The target is a STAS/SEC14 domain-containing protein from an unclassified Haloarcula.

Target sequence: MSATESVQNWDVRIEDNTVVVELPENIKFDQQTGEKINQQFFVATGQTHVESVLTLLRVEEPLSSGLFEEVKRGANKAAVDGATRWAIYFQEKIKGMAFESNIEGLETKVFENEQRARDWVY

Starting minibinder sequence: SKKEDKKIKKLIKKIIKEFRKDVRENSPGITDANVDETEDFLMSKRRRKILSGRSPKELKETILGYVPEAAYAFKSKAEKAAAQ

Structure prediction before any mutation:
Amino acid sequence: MSATESVQNWDVRIEDNTVVVELPENIKFDQQTGEKINQQFFVATGQTHVESVLTLLRVEEPLSSGLFEEVKRGANKAAVDGATRWAIYFQEKIKGMAFESNIEGLETKVFENEQRARDWVY
Amino acid sequence: SKKEDKKIKKLIKKIIKEFRKDVRENSPGITDANVDETEDFLMSKRRRKILSGRSPKELKETILGYVPEAAYAFKSKAEKAAAQ
């Protein structure tokens, strides 16, 4: 078993009507990780009571172009599954803007305050 | 934090200089003000703290990784509309 498989510190979960994707400060946010997240994300957005998405974007490392392709795939699936809103909490504006740029087909907003992001989608 | 922090600042300035040159030549939708904002982001206390303690190679690669991220964040509405 490789050492890279022993560390997963991101999370995908459903809270009420919202799929929450939590991306911690120390994640290496590359395409492979985005693909793994999407596998869980696709199952979560497929649940019938899901109406929205919340991303907690705490990532400190640079966001890769391969990740952006996975965000686009996620947005398409969420829209097809009927989600209408995607909130993004950012710690740094440039990261929030870069992430948001890849989401189409839903109403999307970026927030510098986590509670306001939650209020908007719950 | 100390002399390392000065080295980090120097490297950021070098990379931002190259980014500014590139956007002036190749990216009409990204303004000098956007490049200034990217420099401010990299120069922030938080970013310099995160960069601290990295090897010289890792430091350079990480700072360079933020350049495409910033470029993507600042793509003009016209560029985004044309891509649609």
């Amino acid at each position: 078993m490789s050492a890279t498989e022993s560390v997963q510190n991101w999370d995908v979960r459903i809270e009420d009507n919202t799929v929450v994707v939590e991306l911690p400060e120390n994640i290496k946010f590359d395409q492979q990780t985005g693909e793994k997240i999407n596998q869980q994300f696709f199952v979560a957005t497929g649940q019938t009571h899901v109406e929205s998405v919340l991303t907690l974007l705490r990532v400190e490392e640079p966001l890769s172009s391969g990740l952006f392709e996975e965000v686009k795939r996620g947005a398409n699936k969420a829209a097809v599954d009927g989600a209408t809103r995607w909130a993004i909490y950012f710690q740094e504006k440039i990261k929030g803007m870069a992430f948001e740029s890849n989401i189409e087909g839903l109403e999307t907003k970026v927030f510098e305050n986590e509670q306001r992001a939650r209020d908007w989608v719950y | 934090s100390k002399k390392e922090d000065k080295k980090i600042k120097k490297l950021i300035k070098k990379i931002i200089k190259e980014f500014r040159k590139d956007v002036r030549e190749n990216s009409p939708g990204i303004t000098d003000a956007n490049v200034d904002e990217t420099e401010d982001f990299l120069m922030s206390k938080r970013r310099r703290k995160i960069l601290s303690g990295r090897s010289p190679k890792e430091l350079k690669e990480t700072i360079l990784g933020y350049v495409p991220e910033a470029a993507y964040a600042f793509k003009s509405k016209a560029e985004k509309a044309a891509a649609q």

All structures and changes in binding described here are computed predictions, and none has been confirmed by measurement.

## Mutant 1: position 69

E69->Y brings a large loss of predicted affinity against the starting design, which serves as the running best. Binder E69, in helix 4, forms a salt bridge with target K95, hydrogen-bonds to the backbone of target L63 and packs against both. The mutant yields no reliable model of the complex. Tyrosine is bulky and neutral, so it probably cannot replace a carboxylate that pairs with both a lysine and the main chain.

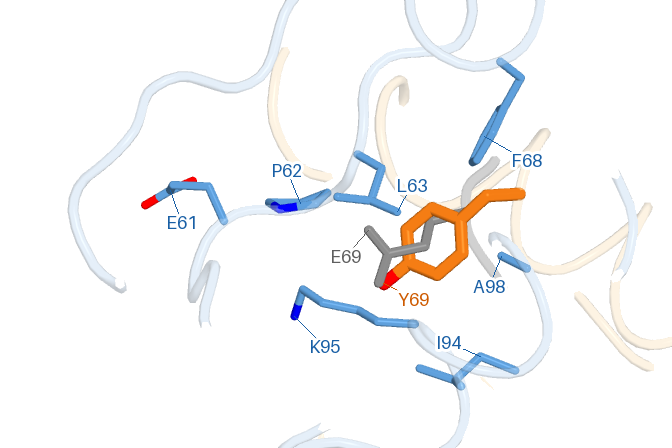
E69->Y near target L63 and K95, with the old side chain gray, the new one orange and target residues blue. Here and below, any dashes link polar atoms that lie close in one sampled model; the text counts only contacts that most of the models share.

## Mutant 2: positions 65, 72 and 84

The complex bearing G65->F + Y72->F + Q84->F is predicted to be far looser than with the running best. Binder G65 only grazes target P62, and binder Q84 makes no lasting contact. Binder Y72 packs against target F68, A98, S101 and N102 and hydrogen-bonds to N102. Losing its hydroxyl could matter, as could crowding at 65, but the mutant cannot be placed with confidence and the mutations cannot be separated.

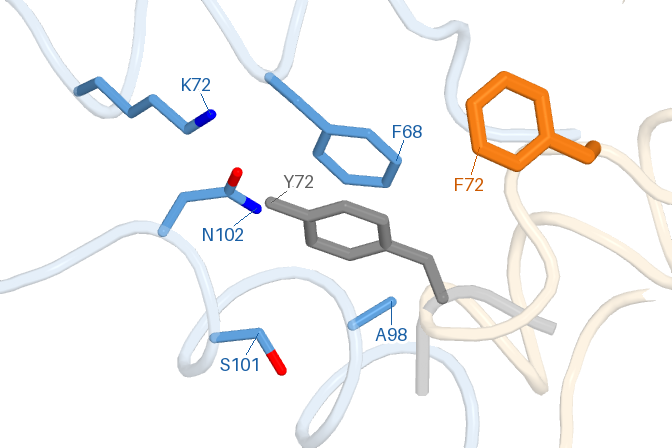
Y72->F, laid onto the earlier pose, with target F68, A98, S101 and N102.

## Mutant 3: position 50

Swap in I50->R and the binder is predicted to end up much weaker. Binder I50, in helix 3, packs against target E60. Arginine would seem a natural partner for that glutamate, yet no dependable pose emerges in this sequence, and the contacts do not explain the loss.

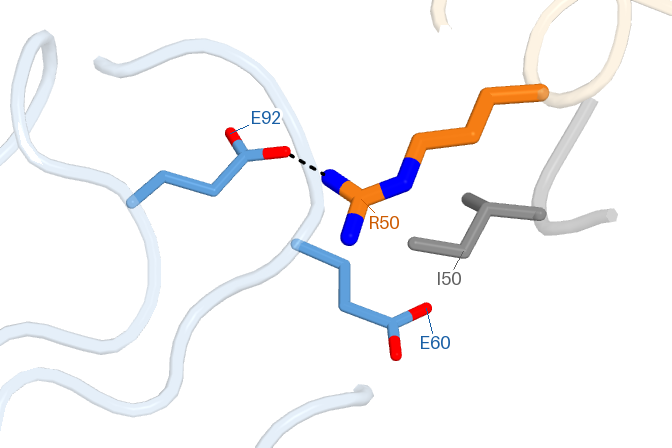
I50->R beside target E60 and E92.

## Mutant 4: positions 70 and 73

The A70->L + A73->W mutant is expected to bind far less avidly than the running best. Binder A70 brushes target I94, while binder A73 sits against target I94, M97 and A98. The mutant's placement is uncertain. Alanine lets helices approach closely, so either larger side chain may hold binder helix 4 away from this hydrophobic patch.

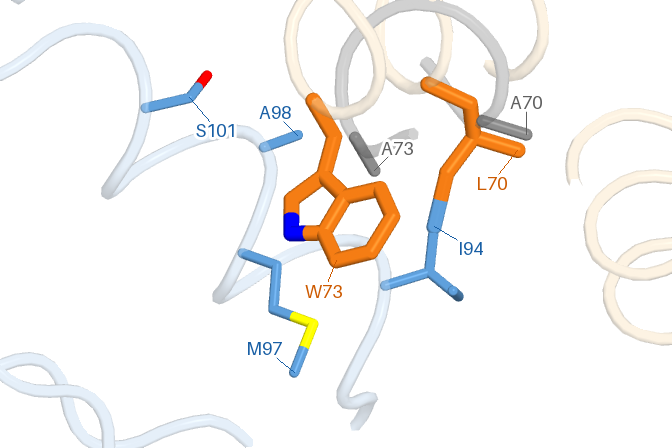
A70->L + A73->W facing target I94, M97 and A98.

## Mutant 5: position 69

E69->L causes a large drop in predicted affinity, with no trustworthy pose. Leucine is closer to glutamate in size than tyrosine is, but offers neither a charge for target K95 nor a hydrogen-bond acceptor for the backbone of target L63. Together, the two substitutions suggest that hydrophobic packing alone is insufficient here.

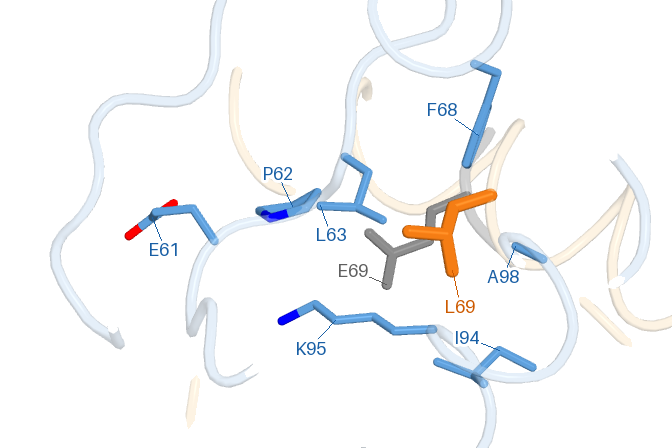
E69->L near target L63 and K95.

## Mutant 6: positions 46 and 73

With R46->Y + A73->E, the modelled complex is likely much looser than with the running best. Binder R46, in helix 3, forms salt bridges with target E60 and E92 and hydrogen-bonds to target Q91. Tyrosine removes its charge, while glutamate at 73 brings a charge to the target's nonpolar I94 and M97. Either could be responsible, and the model is too uncertain to show new contacts.

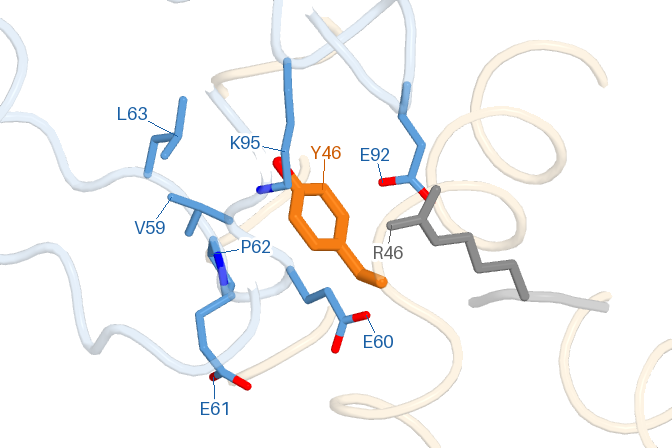
R46->Y, laid onto the earlier pose, near target E60, E92 and K95.

## Mutant 7: positions 37 and 80

Swap in E37->I + K80->R and the binder is predicted to bind about as well as the running best, which is retained. Binder E37, in helix 2, skims target K93 and I94, whereas isoleucine keeps no steady contact. Lysine and arginine at 80 both just reach target S101. Such marginal contacts probably contribute little in this design.

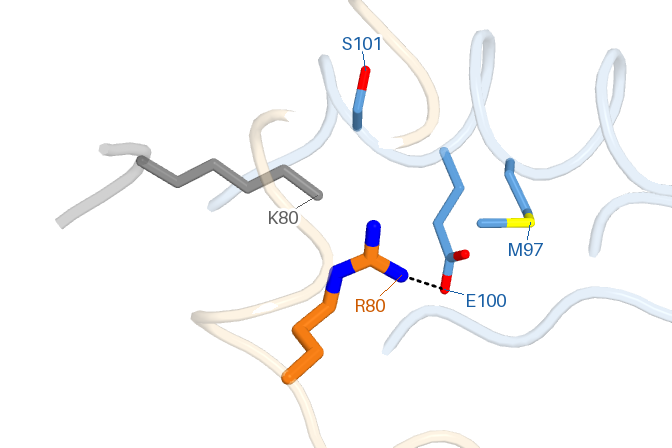
K80->R near target M97, E100 and S101, with the old binder laid onto the new pose.

## Mutant 8: position 47

The R47->V mutant is predicted to bind far less avidly than the running best, and has no well-defined pose. Binder R47, in helix 3, hydrogen-bonds to the backbone of target E60 and forms a salt bridge with target E92. Valine can do neither, and in this sequence there may be nothing to make up for those interactions.

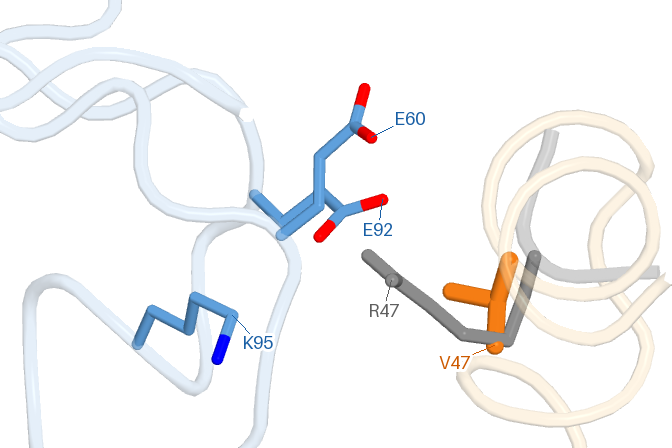
R47->V, laid onto the earlier pose, with target E60, E92 and K95.

## Mutant 9: position 46

R46->Y alone produces a large loss of predicted affinity, again without a credible pose. This mutation is therefore enough to account for the result of mutant 6, which leaves the effect of A73->E unknown. The likely cause is the removal of a positive charge from beside target E60 and E92.

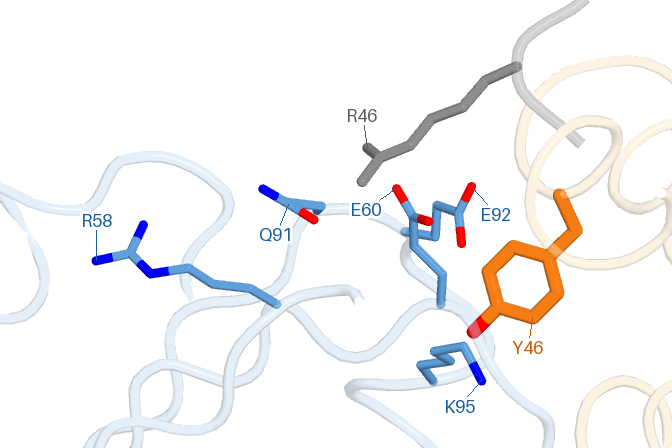
R46->Y, laid onto the earlier pose, among target E60, Q91 and E92.

## Mutant 10: positions 54, 72 and 73

The complex bearing R54->M + Y72->W + A73->S is computed to be far looser than with the running best. Methionine cannot keep the salt bridge from binder loop residue R54 to target E61. Tryptophan at 72 changes the ring that lies against target F68, and serine at 73 adds polarity beside target I94 and M97. No pose is reliable, and no single mutation can be blamed.

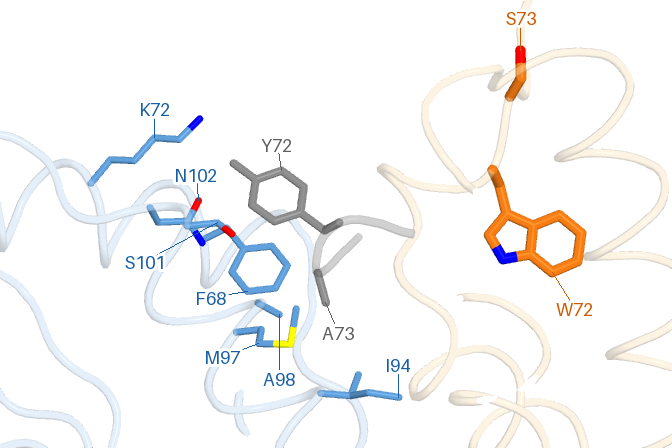
Y72->W + A73->S, laid onto the earlier pose, with target F68, I94, M97, A98 and N102.

## Mutant 11: positions 50, 54 and 69

Swap in I50->S + R54->I + E69->K and the binder is expected to be much weaker. The mutations shorten the side chain resting on target E60, remove the charge paired with target E61 and put a like charge opposite target K95. The mutant has no convincing pose. Charge reversal at 69 is a plausible cause given mutants 1 and 5, but is not isolated here.

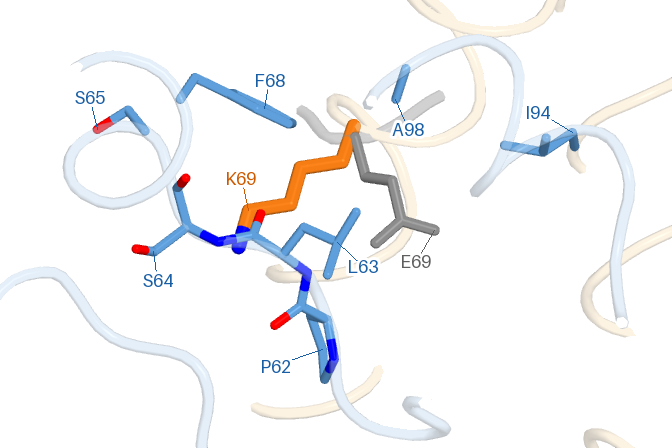
E69->K, laid onto the earlier pose, near target P62, L63 and F68.

## Mutant 12: position 72

The Y72->F mutant is predicted to bind less avidly than the running best. Phenylalanine still packs against target F68 and A98, but the hydrogen bond to target N102 disappears, along with the packing on S101 and N102. The hydroxyl thus appears to secure the polar end of this site. The loss is smaller than in mutant 2, suggesting that the other mutations there added to the damage.

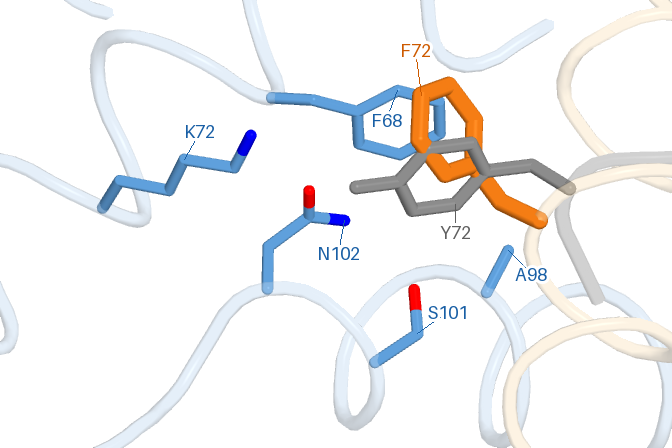
Y72->F with target F68, A98, S101 and N102.

## Mutant 13: position 54

R54->K leaves predicted affinity about level, and the running best stands. Lysine preserves the salt bridge with target E61, so either positive side chain seems to serve. Elsewhere, binder R46 loses its hydrogen bond to target Q91 and its packing on target E92, at no evident cost.

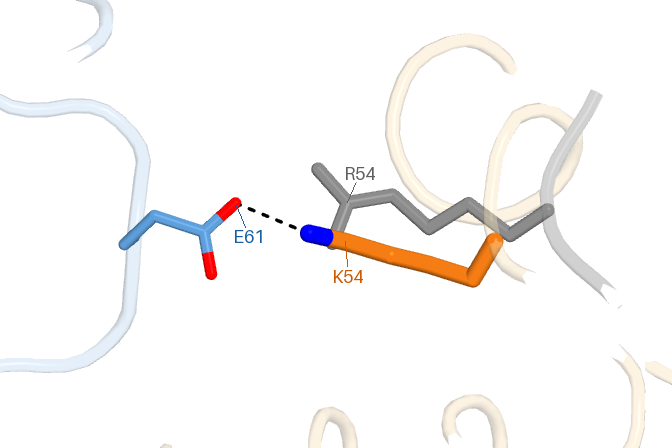
R54->K opposite target E61.

## Mutant 14: positions 66 and 73

With Y66->R + A73->K, the complex is expected to be much looser than with the running best. Binder Y66, in helix 4, hydrogen-bonds to the backbone of target E60 and packs against target E61 and P62. Arginine gives up the aromatic ring, and lysine at 73 brings length and charge to a close hydrophobic contact. Either may explain why the mutant cannot be reliably placed.

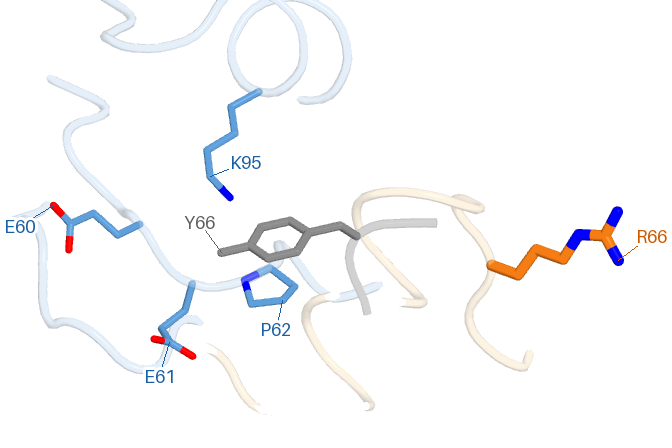
Y66->R, laid onto the earlier pose, near target E60, E61 and P62.

## Mutant 15: position 66

Swap in Y66->W and the binder is predicted to be far weaker, with its pose in doubt. Tryptophan is aromatic and can donate a hydrogen bond, but its ring is larger and its donor sits elsewhere. Tyrosine's particular shape probably lets it lie on target P62 while reaching the backbone of target E60.

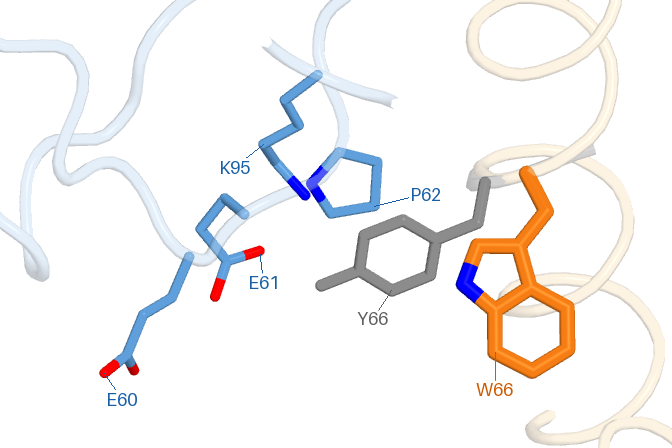
Y66->W beside target E60, E61 and P62.

## Mutant 16: positions 68 and 77

The P68->E + K77->A mutant is predicted to bind more avidly than the running best, and replaces it. Neither original helix 4 residue makes steady contact with the target, nor does the new E68. Binder A77 lightly touches target M97, and binder A70 now packs against target I94. Removing a proline may make the helix more regular, and trimming the lysine may let it settle closer, but their contributions are not separated.

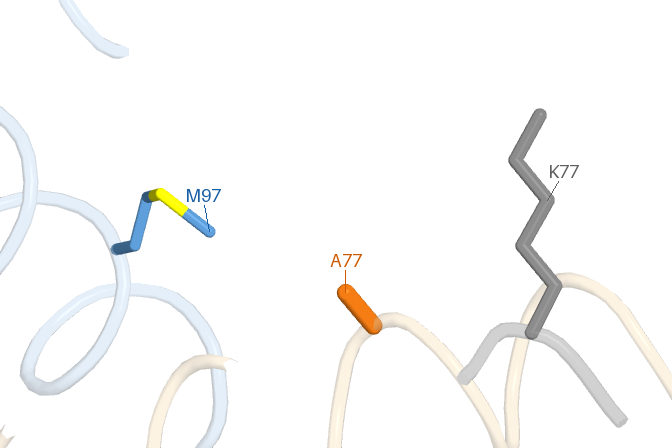
K77->A near target M97, with the old binder laid onto the new pose.

## Mutant 17: position 50

I50->R, now made alongside E68 and A77 in the binder, brings a gain in predicted affinity and is carried forward. Like isoleucine, arginine packs against target E60, but it adds a salt bridge with target E61 and a hydrogen bond to the backbone of target E25. Binder R47 gains a salt bridge with target E60. Meanwhile, binder R46 loses its polar links to target Q91 and E92, and binder F41 comes off target I94.

The same mutation fared very badly in mutant 3. The helix 4 changes may have steadied the complex enough for the added charge to benefit from the acidic surface.

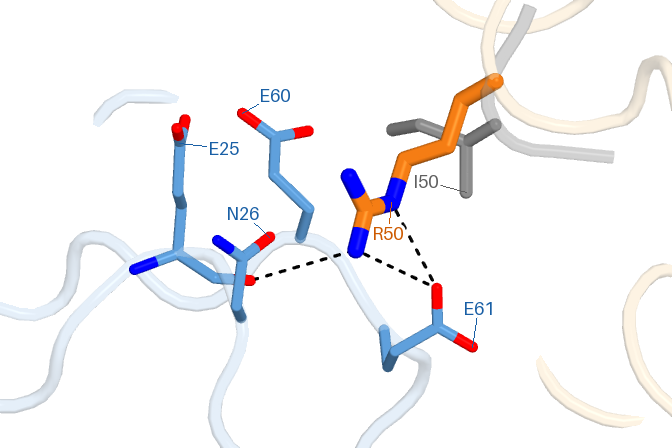
I50->R with target E25, N26, E60 and E61.

## Mutant 18: positions 22, 47 and 76

The complex bearing D22->E + R47->V + S76->A is predicted to be tighter than with the running best, and all the mutations are kept. Binder position 22, in helix 1, stays clear of the target, and position 76 grazes target S101 as either serine or alanine. V47 gives up arginine's salt bridge and backbone hydrogen bond with target E60. However, binder R50 picks up both and also pairs with target E92.

R50 thus appears to cover for R47, which it could not do in mutant 8, where position 50 was isoleucine. Glutamate and alanine also favor helices more than the residues they replace, so the gain cannot be assigned to one mutation.

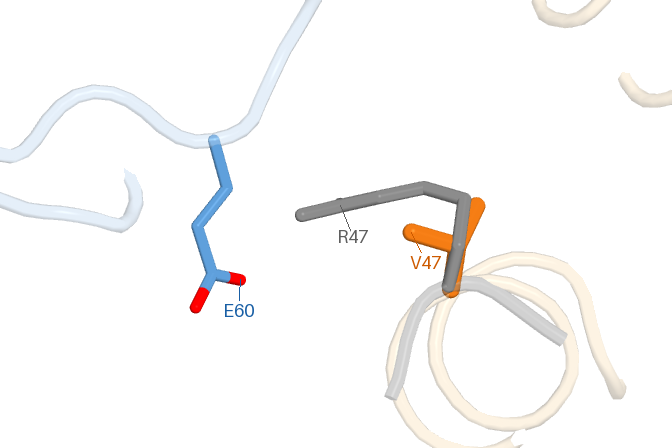
R47->V near target E60.

## What the target wants from a binder

Mutant 18 is the best design overall and is predicted to bind far more strongly than the start, with a confidently modelled interface. It carries D22->E + R47->V + I50->R + P68->E + S76->A + K77->A.

Final sequence: SKKEDKKIKKLIKKIIKEFRKEVRENSPGITDANVDETEDFLMSKRVRKRLSGRSPKELKETILGYVEEAAYAFKAAAEKAAAQ

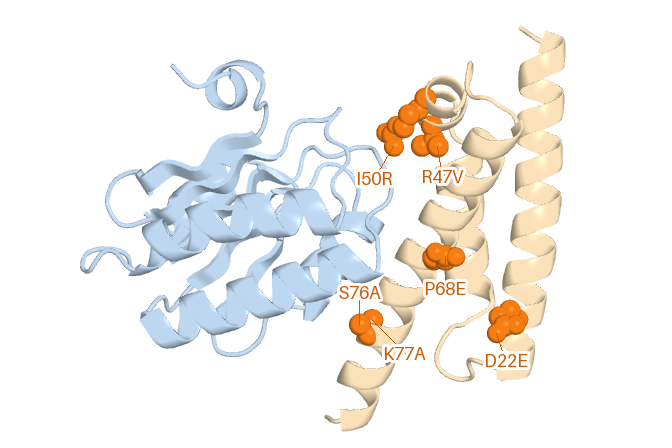
The final complex, with the target pale blue, the binder pale orange and side chains that differ from the start as orange spheres.

The predictions favor positive side chains facing the target's acidic loops. In the final model, binder R46 pairs with target E92, R50 with target E60 and E92, and R54 with target E61, where lysine also served in the starting design. Placement seems to matter more than total charge, since arginine at 47 can be given up in a design that has it at 50.

Along binder helix 4, the predictions favor tyrosine at 66 for target P62 and the E60 backbone, glutamate at 69 for target K95 and the L63 backbone, and tyrosine at 72 for target F68 and N102. Binder A70, A73 and F74 cover the hydrophobic patch of target I94, M97 and A98. Around these, binder T62 rests on target P62, F41 rests on target E92, and E37 pairs with target K93.

The changes to avoid are removing the charge at binder 46 or 69, enlarging the ring at 66 and dropping the hydroxyl at 72. Bulk or polarity at 73 also looks unfavorable, though it was tried only in combination. Helix-friendly residues at the margins accompany predicted gains, and a mutation that is costly in one sequence can deserve another trial once its surroundings have changed.